Student: The target is the SH2 domain of the Caenorhabditis elegans tyrosine kinase abl-1: WYHGKISRSDSEAILGSGITGSFLVRESETSIGQYTISVRHDGRVFHYRINVDNTEKMFITQEVKFRTLGELVHHHSVHADGLICLLMYPA

The starting design is an antibody Fv: VH: QVQLQQSGPRLVRPSQTLSLTCAISGDSVSNLFVVWNWIRQSPSRGLEWLGYTMIFFGVRNDYAVSVKSRITVNPDTSRNQFTLQLNSVTPEDTALYYCARVGVGQALDYWGQGTLVTVSS VL: QSALTQPASVSGSPGQSITISCTGTSSDVRLILLLSWYQQHPDKAPKVLLYYATRRASGVSSRFSGSKSGNTASLTISGLQAEDQADYHCSSVLLFYRRVFGGGTKLTVL

Modelled complex:
């Protein structure tokens, strides 16, 4: 599910035959240390930037922040919290 | 440095269960960023993927269609290893068996040393 | 039949460049996007050379390069050396982490 540096279009191709909740995390090709969640929902792929604050905490929404990418992915596997759906199936 | 060390019997009789173990050092079987695989190699079929296990908020597995009815792959967090069980073996299961990790780039980045398993009477 | 097709053998002389192809048998774009290349010497486990079709794994010589076009990935070895004589495998990842391998290519250095 962790793909490193791949483009948005490649992430959409990888998820193109998945099911709702199929997801991956990719690294920005232009912004070092920035990650994006790509998730399939109802035949479409949605992209969410993983934000990092000045204390290096990671988040989708300001209300819930995490120390690690793994903790963020775990939380969003059971709570949508700003995502279109749960992160259910690692791709 | 990650290392995968294989162990298990090299001779198995037809209809018995083939059991192999892959011990991990330098990484954890519960590393949620990676996938743990079994692969076998024979002159007639080349490299053949058998199945995987991963710990991603619970144990997840899938297996190749050709062996799905006979195979089980299990992680063991207490011993930091994962295992292969292949039931009801026939001589066609004779092969060189590898464990391997999927890591960066969805590639098999670390491999065990291989275990040649012969299935014969 | 494998989902990935490789030539059975290729040969070249020291100092030359050779190319090994790996072609998907379906139009599934993941076959090429997630393709990786492996070198295997006799009685040794495979060793990863390239991933995402074109990116070199850590510690791999720049003599190894990859390309992709349409439904085909290619491994090119420049400045061929005797130690490059080995089997070369392509592999890819399909939906739900299911993995496939090409049939392998034996490289002979003349």

How does it sit?

Tutor: Every structure and outcome here is computed, not measured. H: and L: mark the binder's heavy and light chains, each numbered sequentially; target residues have no prefix. H:L32, H:F33 and H:F56 surround W1, while H:F57 meets the helix at H74. The light chain reaches H3, the helical A13 and I14, the loop at S17, and the terminal P90 and A91.

Student: The first round combines H:F33L, H:F57Y and L:Y52W. H:F33 touches W1 and Y2, H:F57 touches H74, and L:Y52 hydrogen-bonds to H3. Does the set favour predicted binding or disfavour it?

Tutor: Disfavours it heavily. The binder has no reliable placement, so neither a contact nor a single mutation can be blamed.

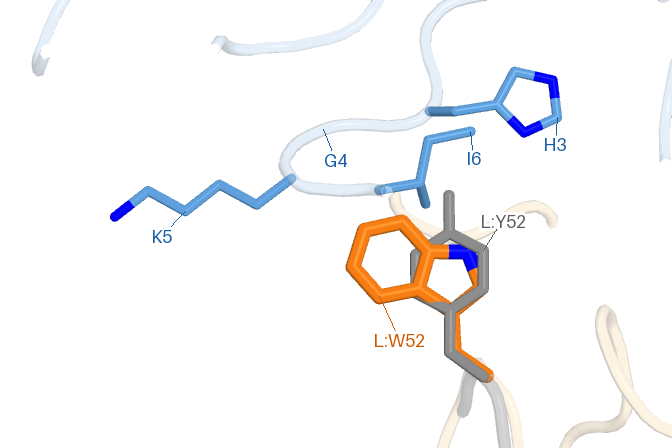
L:Y52W beside H3, G4, K5 and I6, with the old side chain gray, the new one orange and target residues blue. In every panel, a dashed line is a polar contact in that particular model; the text counts only contacts that most of the models share.

Student: H:L32 touches W1 and G70; H:V34 and L:I32 have no stable contact. Before I order H:L32F, H:V34S and L:I32T together, are they expected to hurt binding?

Tutor: Yes, predicted binding suffers. H:F32 keeps the backbone hydrogen bond to W1 but stops nestling against it, and light-chain contacts with A13 and I14 go. Either loss might contribute.

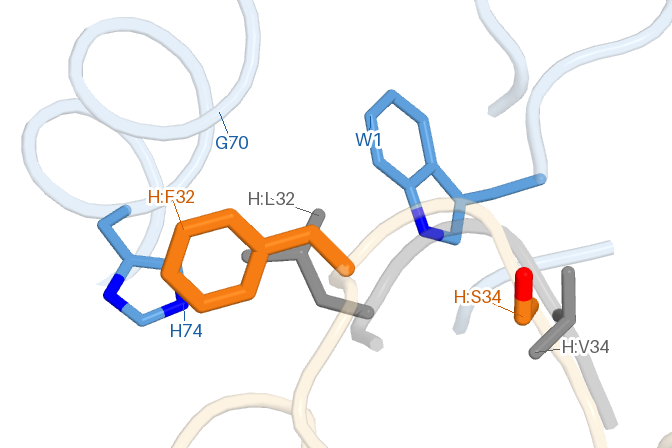
H:L32F and H:V34S, with W1, G70 and H74.

Student: L:V29 rests against A13. Tell me if L:V29W compromises modelled binding.

Tutor: It doesn't; it strengthens it, and this becomes the template for further mutations. Tryptophan still meets A13, while L:R30 shifts its backbone hydrogen bond from I14 to A13. The larger ring may cover the helix better.

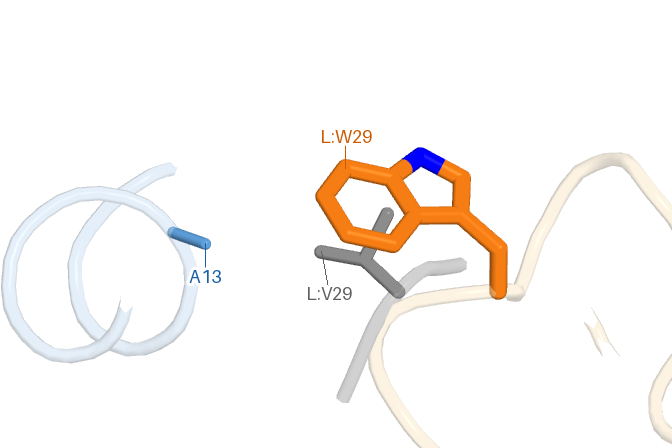
L:V29W beside A13.

Student: L:L95 lies against S17 and G18. Weaker or stronger: the binder with L:L95D?

Tutor: Much weaker, by prediction. Aspartate only grazes S17, and L:Y97 loses its hydrogen bond to W1. This spot probably offers a carboxylate little in return for shedding water.

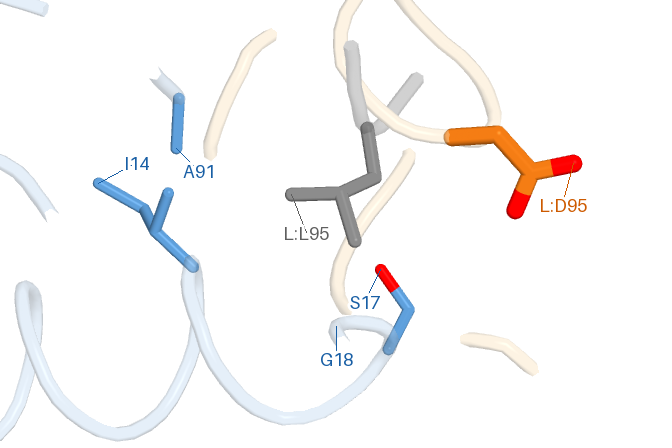
L:L95D with I14, S17, G18 and A91.

Student: I only have budget for improvements. Does L:L33I with L:L95I qualify? L:L33 just brushes D10, A13 and I14, and L:L95 touches S17 and G18.

Tutor: It qualifies; predicted binding goes up, and both join the template. L:I33 settles against D10 and I14, and L:I95 against S17 and A91. Isoleucine's branching may fit more snugly, though I can't divide the credit.

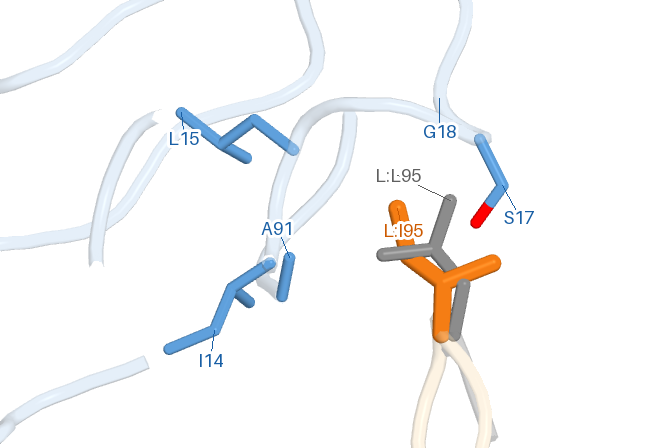
L:L95I with I14, S17, G18 and A91.

Student: H:F56 touches W1, F23, V73 and P90, L:R30 touches A13, and H:G58 has no regular partner. Relative to the template, is the variant with H:F56L, H:G58R and L:R30G tighter or looser?

Tutor: Tighter, as modelled, so all three carry forward. H:L56 retains W1 and P90, neither H:R58 nor L:G30 holds the target, and L:W29 leaves A13. These thinner contacts don't explain the gain.

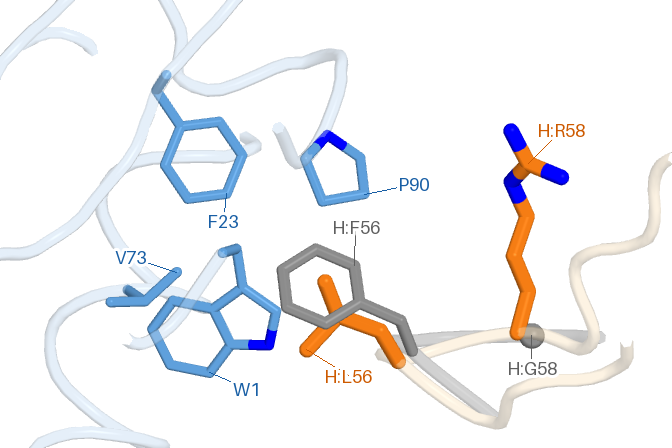
H:F56L and H:G58R, with W1, F23, V73 and P90.

Student: L:L34 leans on I14. Does L:L34W favour binding or disfavour it?

Tutor: The prediction strongly disfavours it. Tryptophan keeps I14 and hydrogen-bonds to H3, but L:Y52 trades its bonds to the H3 side chain and G4 backbone for one to the H3 backbone. The bulky ring seems to disturb a well-placed neighbour.

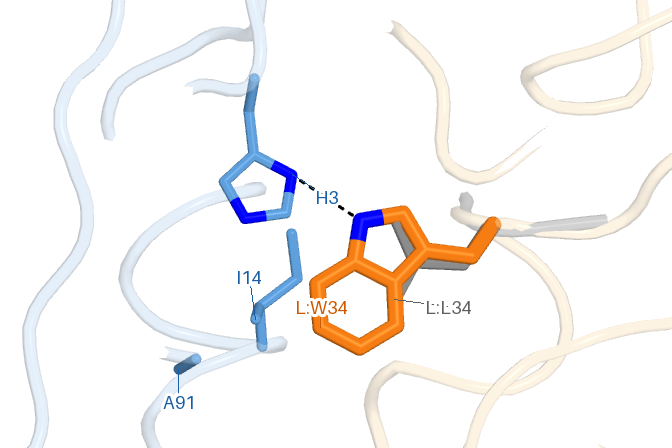
L:L34W with H3, I14 and A91.

Student: H:L56 sits against W1 and P90. Before H:L56Q goes on the order sheet, does it hurt?

Tutor: Yes, computed binding suffers badly. Glutamine keeps W1 but loses P90, and H:L32 no longer lies against W1. A polar amide probably suits these hydrophobic rings poorly.

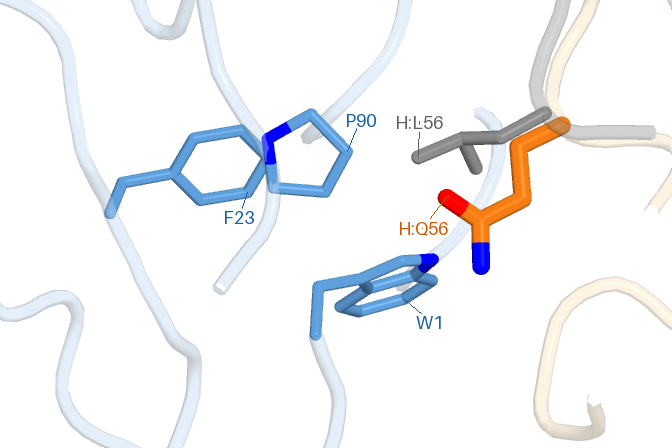
H:L56Q with W1, F23 and P90.

Student: H:L32 touches W1 and makes a backbone hydrogen bond to it. Tell me if H:L32F alone compromises binding.

Tutor: Yes, predicted binding is severely compromised. Phenylalanine keeps both interactions and adds G70, while L:F96 loses A91. That hardly accounts for the drop, though the ring might nudge the whole binder.

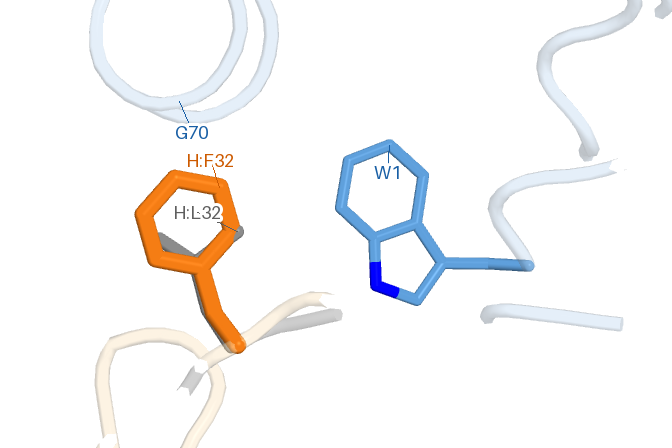
H:L32F beside W1 and G70.

Student: L:L31 touches A13 and I14, L:R55 bonds to the K5 backbone, and L:Y97 bonds to the W1 backbone and touches P90. Weaker or stronger with L:L31T, L:R55H and L:Y97M?

Tutor: Weaker, in the model. Threonine merely skims I14, histidine lets go of K5, and methionine meets P90 and A91 without the bond to W1. Those losses presumably outweigh contacts gained elsewhere, but their shares are unknown.

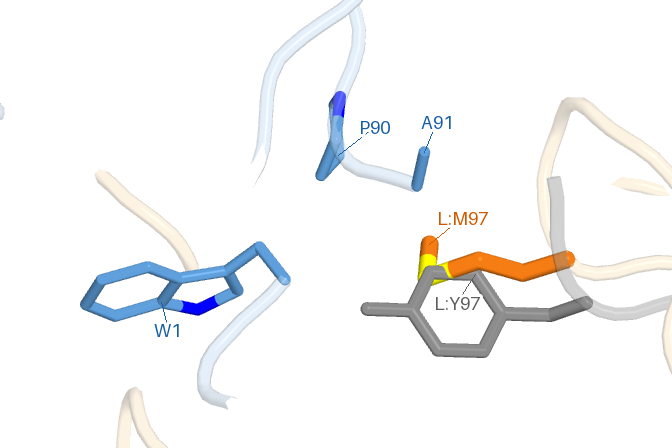
L:Y97M with W1, P90 and A91.

Student: L:I33 rests on D10 and I14. Does L:I33D qualify for my improvements-only budget?

Tutor: It doesn't; expected binding falls sharply, and no dependable arrangement emerges. Plausibly, aspartate repels D10 and deprives I14 of a nonpolar partner.

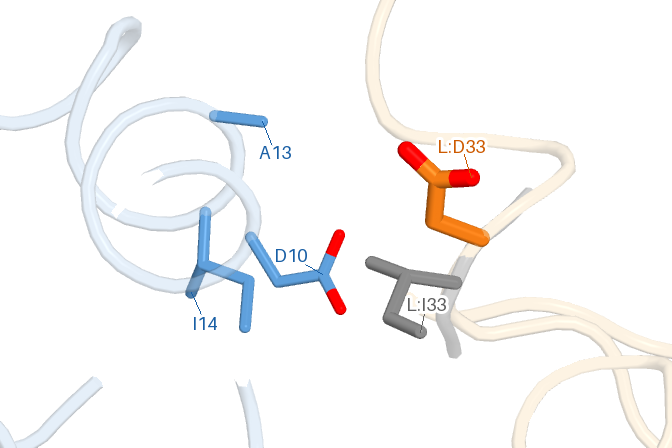
L:I33D with D10, A13 and I14.

Student: L:I95 touches S17 and A91. Is L:I95W tighter or looser than the template?

Tutor: Looser, by prediction. Tryptophan keeps S17 but loses A91. Taken with the aspartate result, this suggests the site prefers a medium-sized nonpolar side chain.

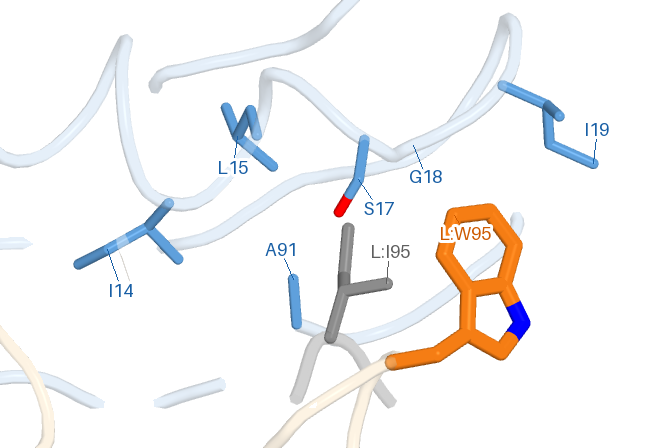
L:I95W with I14, S17, G18 and A91.

Student: H:F57 lies against V73 and H74. Does H:F57R favour modelled binding or disfavour it?

Tutor: Disfavours it greatly, leaving the binder's position uncertain. I infer that a flexible, charged chain cannot replace a flat hydrophobic ring on this helix.

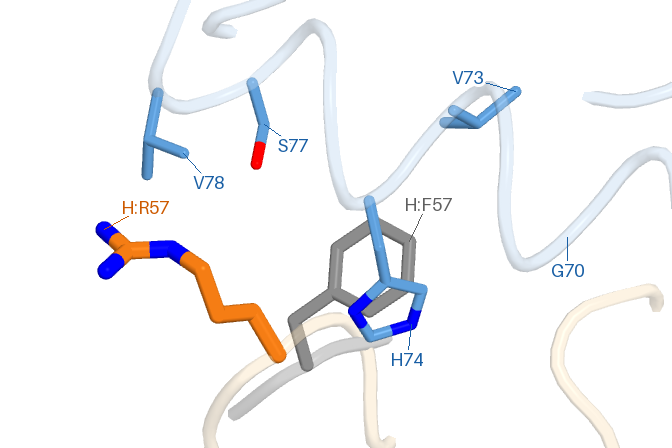
H:F57R with G70, V73, H74 and S77.

Student: Suppose I order H:F57Y with L:F96G. H:F57 meets V73 and H74, and L:F96 meets S22, Y89 and A91. Does the pair hurt?

Tutor: Yes, predicted binding suffers greatly. Tyrosine keeps only H74, and glycine makes no lasting contact. Removing the light-chain ring looks costly, but the added hydroxyl could matter too.

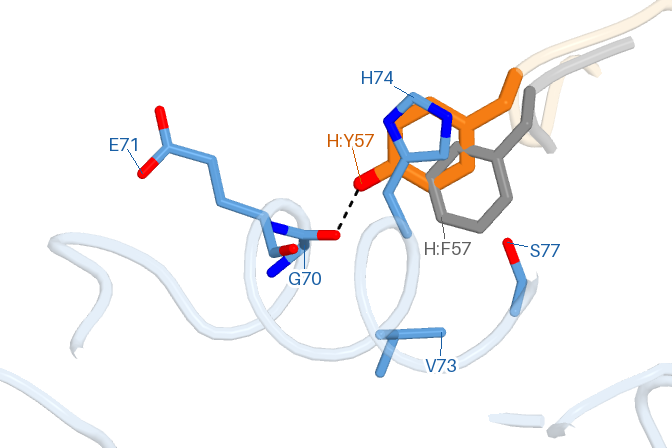
H:F57Y with G70, V73, H74 and S77.

Student: H:F33 touches W1 and Y2, H:F57 touches V73 and H74, and H:R60 touches P90. Tell me if H:F33W, H:F57L and H:R60S together compromise binding.

Tutor: Yes, badly, according to the prediction. Tryptophan adds L69, leucine swaps V73 for S77, and serine loses P90. L:Y52 also loses G4, and L:F96 loses S22 and A91, so the interface may shift. No single mutation can be singled out.

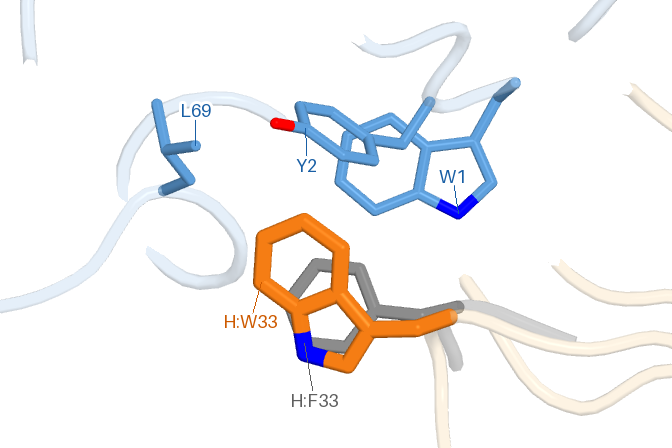
H:F33W with W1, Y2 and L69.

Student: Which design comes out best?

Tutor: The template carrying H:F56L, H:G58R, L:V29W, L:R30G, L:L33I and L:L95I. It is predicted to bind far better than the start, with a confidently modelled interface: VH: QVQLQQSGPRLVRPSQTLSLTCAISGDSVSNLFVVWNWIRQSPSRGLEWLGYTMILFRVRNDYAVSVKSRITVNPDTSRNQFTLQLNSVTPEDTALYYCARVGVGQALDYWGQGTLVTVSS VL: QSALTQPASVSGSPGQSITISCTGTSSDWGLIILLSWYQQHPDKAPKVLLYYATRRASGVSSRFSGSKSGNTASLTISGLQAEDQADYHCSSVLIFYRRVFGGGTKLTVL

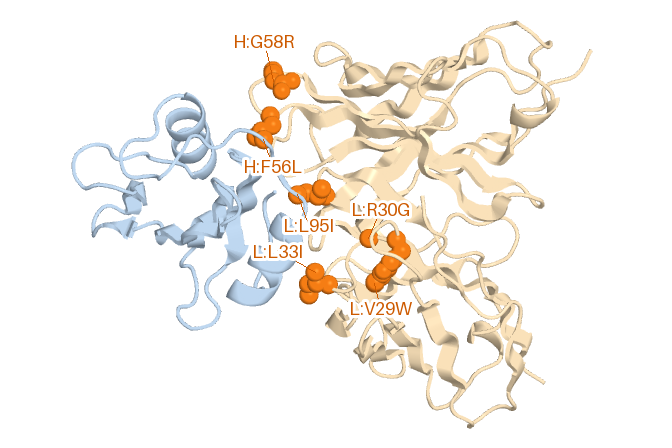
The whole final complex, with the target pale blue, the binder pale orange and side chains that differ from the start as orange spheres.

Student: So what does this target want from a binder?

Tutor: The predictions favour closely fitted nonpolar side chains: leucines at H:32 and H:56 around W1, phenylalanine at H:57 against V73 and H74, isoleucine at L:33 and leucine at L:34 against I14, and isoleucine at L:95 between S17 and A91.

They also favour keeping the rings of H:F33 and L:F96, the contacts of L:L31 and H:R60, and the hydrogen bonds from L:Y52, L:R55 and L:Y97 to the target's first residues, though that evidence comes only from combined mutations. Avoid aspartate at L:33 or L:95, arginine at H:57 and glutamine at H:56. Tryptophan is favoured at L:29, but large rings at H:32, L:34 or L:95 lower predicted binding, even where they add a contact.